# Side-chain replacements in a minibinder against a predicted Chthonomonas acyltransferase

A helix-borne phenylalanine marked the binding site on this predicted acyltransferase from Chthonomonas, forming a hydrophobic patch with nearby leucines on an otherwise largely acidic surface. A 90-residue minibinder was varied against this site. All structures and binding outcomes were computational predictions, and none was measured.

Target sequence: MDYEVICVETSDLLREAFAVRLEVFVKEQGVPEEEELDVYDAEAVHFIAKERGSNKVIGTARLIQKSPEIGKIGRVAVLPDHRGRGVGTQIMQVIESFAHERNLRYLELDAQLQAIPFYERLGYTASGDIFLDAGIQHRKMTKTLHRAEKETSTT

Starting binder sequence: SRSERIRRMIRIAIDKFAVVAEYLIKLVKNPWLLLRRLRELRKRFLKINALHPDDEGMQELKRDLKRLVRETEEAVAKSGMKPPPPEPKQ

Backbone model:
Amino acid sequence: MDYEVICVETSDLLREAFAVRLEVFVKEQGVPEEEELDVYDAEAVHFIAKERGSNKVIGTARLIQKSPEIGKIGRVAVLPDHRGRGVGTQIMQVIESFAHERNLRYLELDAQLQAIPFYERLGYTASGDIFLDAGIQHRKMTKTLHRAEKETSTT
Amino acid sequence: SRSERIRRMIRIAIDKFAVVAEYLIKLVKNPWLLLRRLRELRKRFLKINALHPDDEGMQELKRDLKRLVRETEEAVAKSGMKPPPPEPKQ
């Protein structure tokens, strides 16, 4: 079963992205519904994973540009029935490619504690203390983005 | 074309604000921050629109954005919520 990750450019796909977040964060994790969506959703770039056979949206994340060089990834969610298929990894890889095209140098995120190993495998490093967000423990994680030309010139 | 790319970007932005407004207003969340950011979008758009005075697609986006701002202002007024303090610049 195959899926694709795309940037959200329509209202219908944005509503589907929000439906995935409500299922994962509100229903499964118990985040209060009034805390899940926020004003940054209006300005973020949203991404979805869409299953080819069913056209079902099965995963999502958002990217907020915090400064000319810094992007923040958040709201990373994959439906429970579709975990273990590399969906989260593919979403993160597409966002990183998008960020490279936008000349972002750094990506940051606030990882739920159980997700830290997943982001570490993608090259993110945790720092700072544990903090609560919507009643769930998190740590900040960061990754420095390198362009292929820079890697080539150092070799 | 450049004009088509600009109109697409503005359309996407307007549509995101409209969807988010529907959710935040239904949740009785303070919508003043959303309205402030929507008014900032309008300010930036009006500068762009002034460079394209005869572009009918831009005029349609102008009407849509004006309607969204008015609808959001009306929802904020009905909410009875007070404006938040201005955001820090940092």

In the starting model, the binder's first helix placed Val19, Val20 and Tyr23 around that phenylalanine, Phe18. Binder Arg8 and Glu22 formed salt bridges with target Glu9 and Arg15, respectively, while the second helix reached target Val39 and Glu43. Each trial was compared with the baseline, the best design up to that point.

## 1. I12S/K16R/L27V

The combination I12S/K16R/L27V scored below the baseline. Serine lost the contact of Ile12 with target Glu9, and Val27 reached target Glu34 but no longer Glu33. Arg16 moved a hydrogen bond from the backbone of target Ala44 to that of Ala42. The shorter side chains may have buried less surface, but no replacement was isolated.

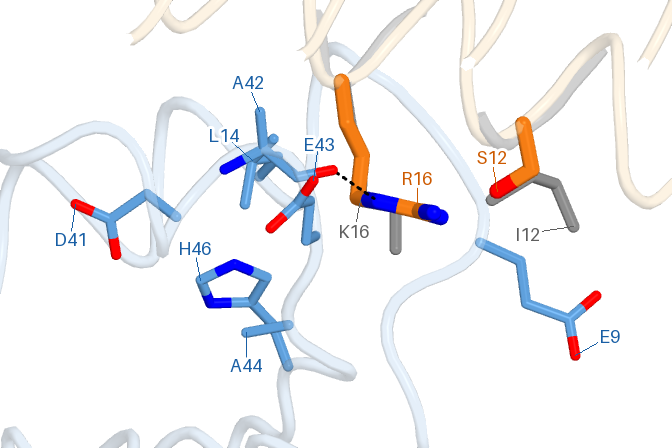
K16R and I12S near target Glu9, Leu14, Ala42 and Ala44, with old side chains gray, new ones orange and target residues blue. Each close-up shows one of several predicted models, with close polar atoms joined by dashes; the text follows the consensus of the predictions, so the two can differ.

## 2. L51K

L51K scored about level with the baseline and was not retained. Neither residue at this second-helix position contacted the target consistently, which probably explains the indifference to a new charge.

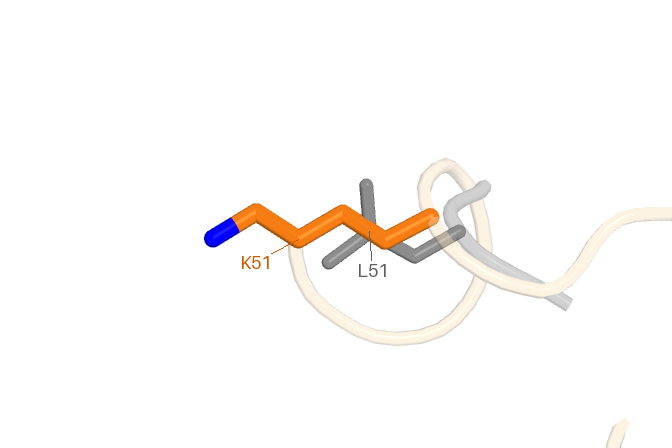
L51K, with no target residue close enough to draw.

## 3. L24M/K29Y

With L24M/K29Y, the design scored below the baseline. Met24 settled against target Asp38 and Val39, which leucine had only grazed. In the following loop, however, Lys29 had donated hydrogen bonds to the backbone of target Glu34 and Leu37, whereas tyrosine scarcely reached Glu34. That loss plausibly outweighed the added packing.

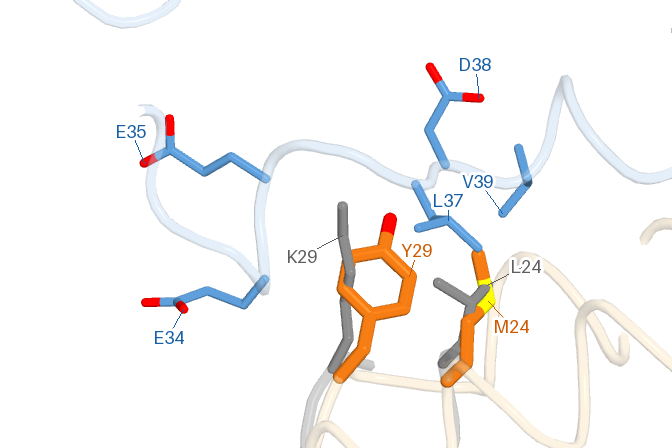
L24M and K29Y beside target Glu34, Leu37, Asp38 and Val39.

## 4. Y23I

Y23I made little difference, and the baseline stood. Isoleucine lay against target Phe18 and Leu37 as tyrosine had, suggesting that this first-helix position needed neither an aromatic ring nor a hydroxyl.

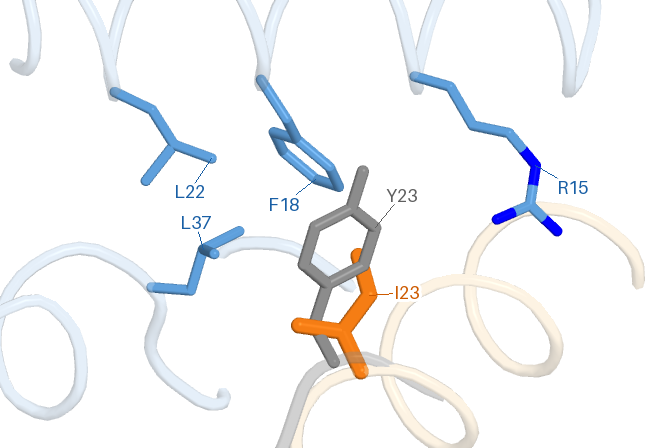
Y23I facing target Phe18 and Leu37.

## 5. L33A

The replacement L33A roughly matched the baseline and was set aside. Shortening this second-helix leucine removed most of its contact with target Val39, so that contact apparently contributed little.

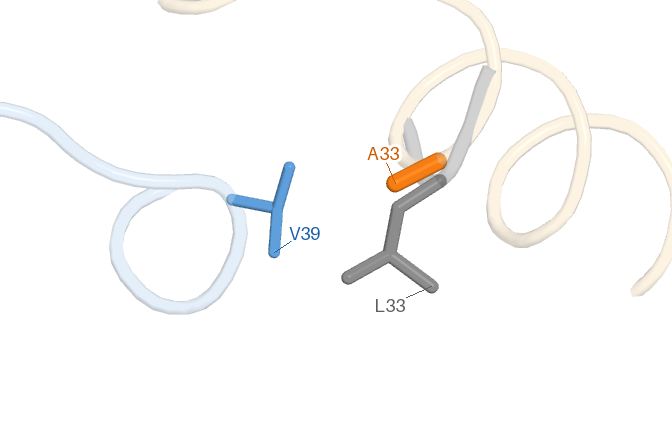
L33A next to target Val39.

## 6. I12L/V20S

I12L/V20S scored far below the baseline. Leu12 still rested against target Glu9, but Ser20 touched only target Ala42, where valine had also met Phe18 and Asp41. Elsewhere, binder Lys29 lost its hydrogen bond to target Leu37, and binder Gln90 gained contact with target Tyr40. A small polar group beside Phe18 was the likelier cause, although it was not tested alone.

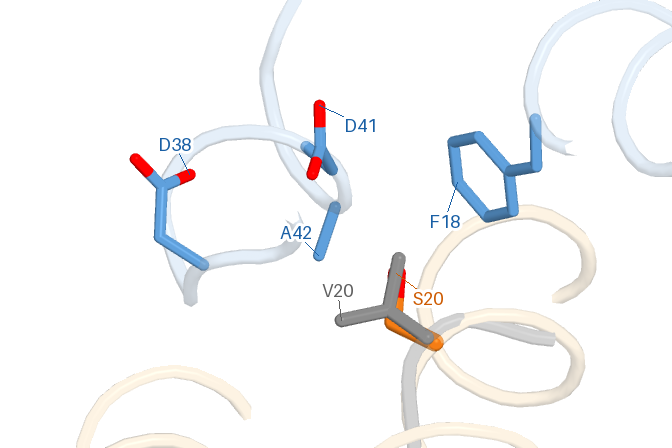
V20S among target Phe18, Asp41 and Ala42.

## 7. I12E/V19N/Y23W

Together, I12E/V19N/Y23W scored far below the baseline. The complex could not be modelled reliably, leaving the new contacts unknown. Judging from the earlier pose, Glu12 might have repelled target Glu9, and Asn19 would have put an amide where valine had nestled against target Leu14 and Phe18.

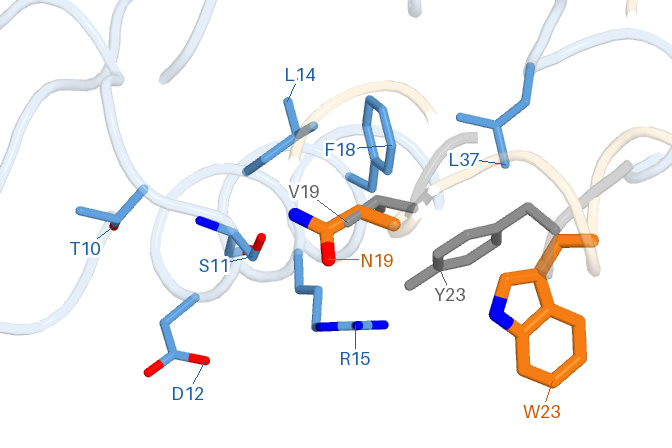
V19N and Y23W laid onto the earlier design's pose, near target Leu14, Arg15, Phe18 and Leu37.

## 8. I12K/Y23W

The pair I12K/Y23W also scored far below the baseline. Lys12 turned a packing contact with target Glu9 into a salt bridge, and Trp23 added target Leu22 to the tyrosine's partners, Phe18 and Leu37. These apparent gains did not explain the result. The bulk of tryptophan or the loss of a nonpolar residue at position 12 may have been costly.

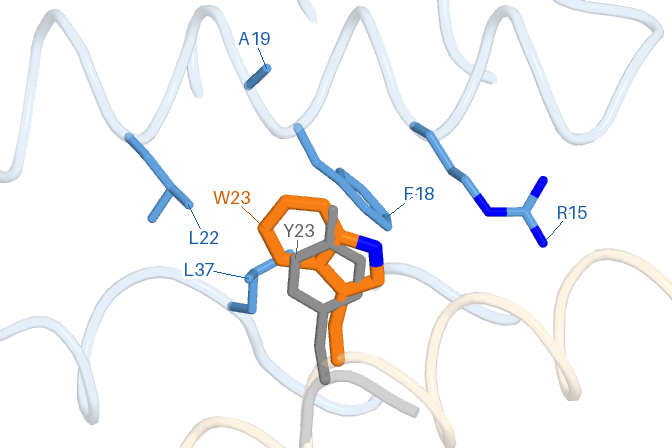
Y23W alongside target Phe18, Leu22 and Leu37.

## 9. D15E/V19L/E22Q

A variant carrying D15E/V19L/E22Q scored below the baseline. The longer Glu15 formed a hydrogen bond to the backbone of target Ser11, but Leu19 lost the valine's contact with that serine. Neutral Gln22 gave up the salt bridge to target Arg15. Either loss could have offset the new bond.

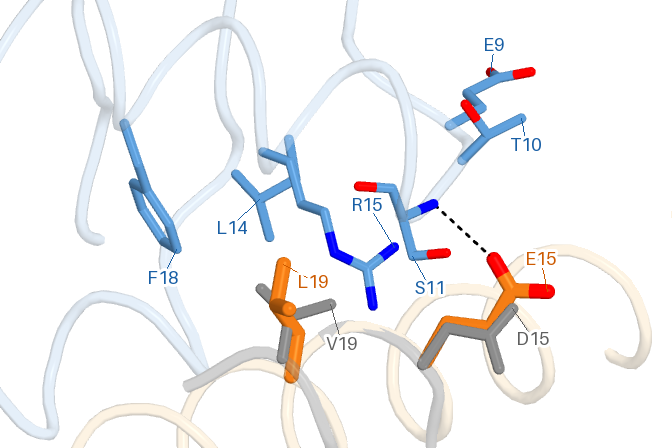
V19L and D15E near target Ser11, Leu14, Arg15 and Phe18.

## 10. D15M/Q59K

D15M/Q59K scored above the baseline, and both replacements were carried forward. On the first helix, Asp15 had only brushed target Ser11, whereas methionine extended across target Glu9, Thr10, Ser11 and Leu14. Its flexible nonpolar chain probably helped by filling this space and removing a negative charge near Glu9. Position 59, on the third helix, stayed clear of the target, though a contribution from its charge could not be excluded.

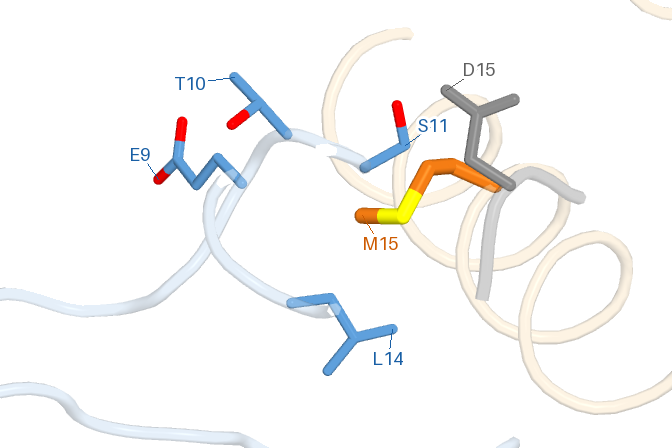
D15M against target Glu9, Thr10, Ser11 and Leu14.

## 11. V19M/E22P/R37V

Against the new baseline, V19M/E22P/R37V scored far below. No dependable bound arrangement emerged. Proline may have distorted the first helix, and methionine may have crowded the valine's place beside target Phe18. The replacements also removed the charges that had paired binder Glu22 with target Arg15 and binder Arg37 with target Glu43.

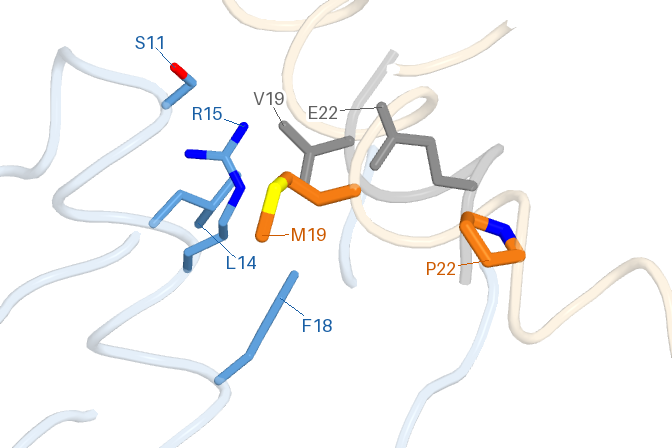
V19M and E22P with target Ser11, Leu14, Arg15 and Phe18.

## 12. V28T

V28T scored above the baseline and was adopted. Neither side chain at this loop position engaged the target steadily, and binder Leu24 lost a contact with target Leu37, so the contacts offered no explanation. Threonine, similar in shape to valine but polar, may have suited the loop better.

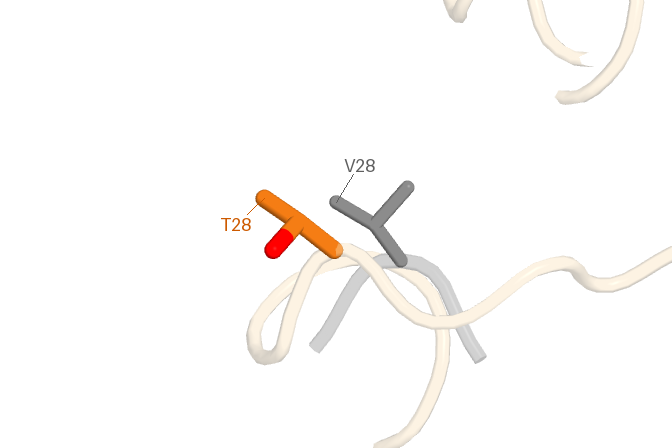
V28T, with no target residue within drawing range.

## 13. E60R/E74A/G80K

Adding E60R/E74A/G80K gave a design that scored above the baseline and replaced it. None of these positions, on the third helix and the loop beyond, contacted the target persistently before or after. Nevertheless, binder Arg11 gained a hydrogen bond to the backbone of target Glu9, and binder Tyr23 reached target Arg15. Binder Lys29 now bonded to target Glu34 through its own backbone, while binder Leu33 and Leu34 left target Val39. Each replacement made the binder more positive, which may have complemented the acidic site from a distance.

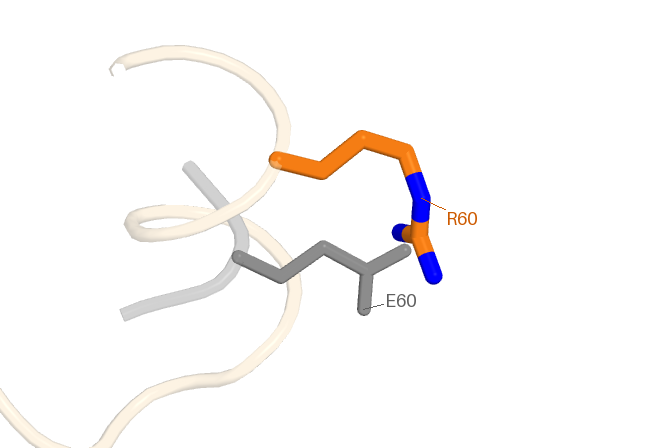
E60R, with the old binder laid onto the new pose and no target residue near enough to draw.

## 14. I12Q/M15D

I12Q/M15D scored far below the baseline. Gln12 preserved contact with target Glu9, but the restored aspartate lost the methionine's packing and merely skimmed target Ser11. The contacts just acquired by binder Arg11, Tyr23 and Lys29 disappeared, while the second helix gained contacts with target Val39 and Tyr40. This supported a role for Met15, although Gln12 may have shared responsibility.

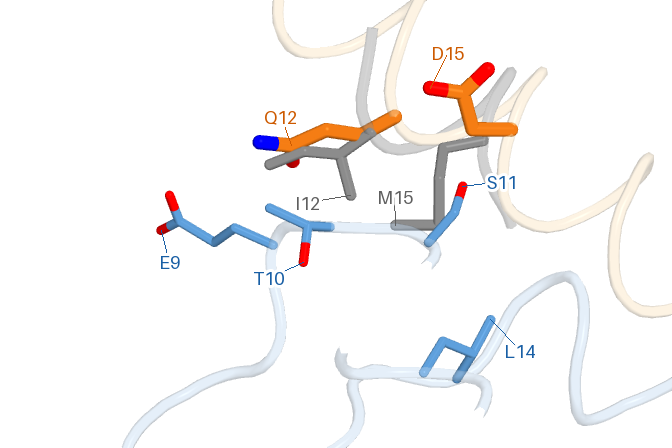
M15D and I12Q beside target Glu9, Thr10, Ser11 and Leu14.

## 15. R8K/M15S/L27R

The design with R8K/M15S/L27R scored far below the baseline. Lys8 maintained the salt bridge to target Glu9, and Arg27 added one to target Glu33. Ser15, however, hardly reached target Ser11. The recent contacts of binder Arg11, Tyr23 and Lys29 again vanished, as binder leucines returned to target Leu37 and Val39. Because serine is uncharged, position 15 seemed to need nonpolar reach as well as the absence of an acid.

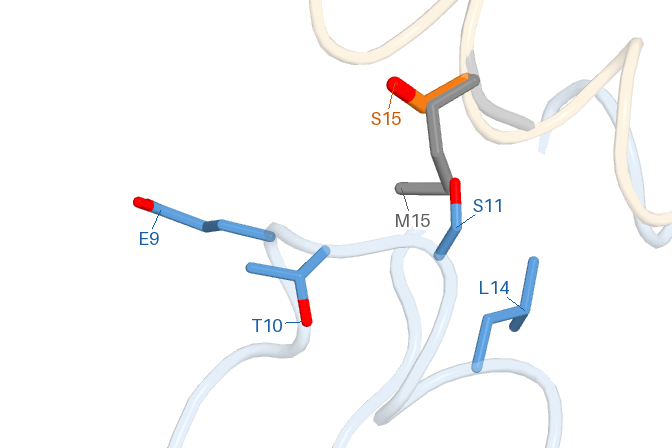
M15S opposite target Glu9, Thr10, Ser11 and Leu14.

## 16. Y23E/Q90N

Y23E/Q90N scored about the same as the baseline and was not kept. Glu23 still lay against target Phe18 and Leu37, presumably through its methylene groups, and formed a salt bridge with target Arg15. At the binder's terminus, Asn90 stayed against target Tyr40, while its backbone hydrogen bond shifted from target Lys66 to Lys72. Binder Leu24 and Leu27 gained contact with target Leu37, and binder Arg11 lost its bond to target Glu9. These exchanges apparently balanced.

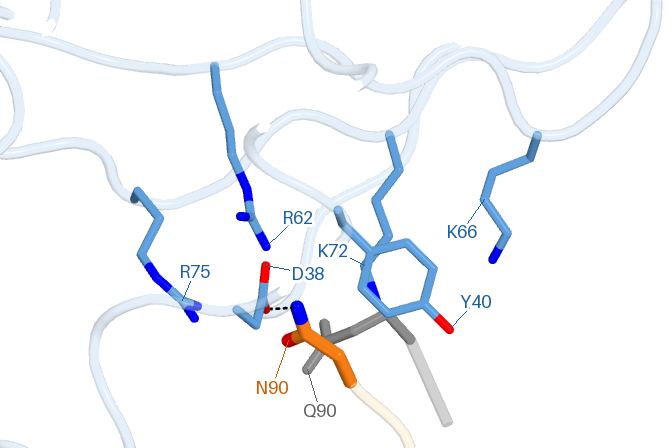
Q90N near target Tyr40, Lys66 and Lys72.

## The resulting design and the preferences of the site

The best design came from trial 13. It carried D15M/V28T/Q59K/E60R/E74A/G80K and scored far above the starting binder, with a confidently predicted interface.

Final binder sequence: SRSERIRRMIRIAIMKFAVVAEYLIKLTKNPWLLLRRLRELRKRFLKINALHPDDEGMKRLKRDLKRLVRETEAAVAKSKMKPPPPEPKQ

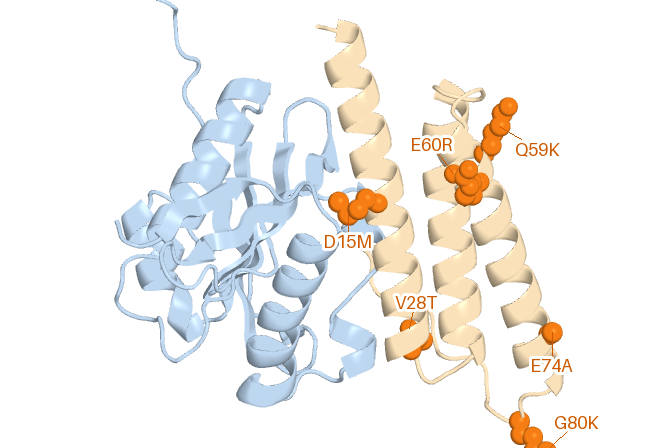
The whole final complex, with the target pale blue, the binder pale orange and side chains that differ from the start as orange spheres.

The predictions favored an interface carried by the binder's first helix: a long nonpolar side chain at position 15 spanning target Glu9 to Leu14, and compact hydrophobic residues at 19 and 20 against target Phe18. They also favored retaining binder Ile12, the Glu22 salt bridge to target Arg15, and Lys29 beside target Glu34. All these preferences were inferred from combined replacements. In the final model, the binder's second helix added support through Glu40, Leu41 and Arg44 around target Val39.

Binder position 23 accepted tyrosine, isoleucine or glutamate, and positions 33 and 51 tolerated the replacements tried. Away from the interface, the predictions favored threonine at 28 and added positive charge in and beyond the third helix. They disfavored combinations that placed short polar residues at 15, 19 or 20, larger residues at 19, proline at 22 or tryptophan at 23. An extra salt bridge did not lift any design above its baseline.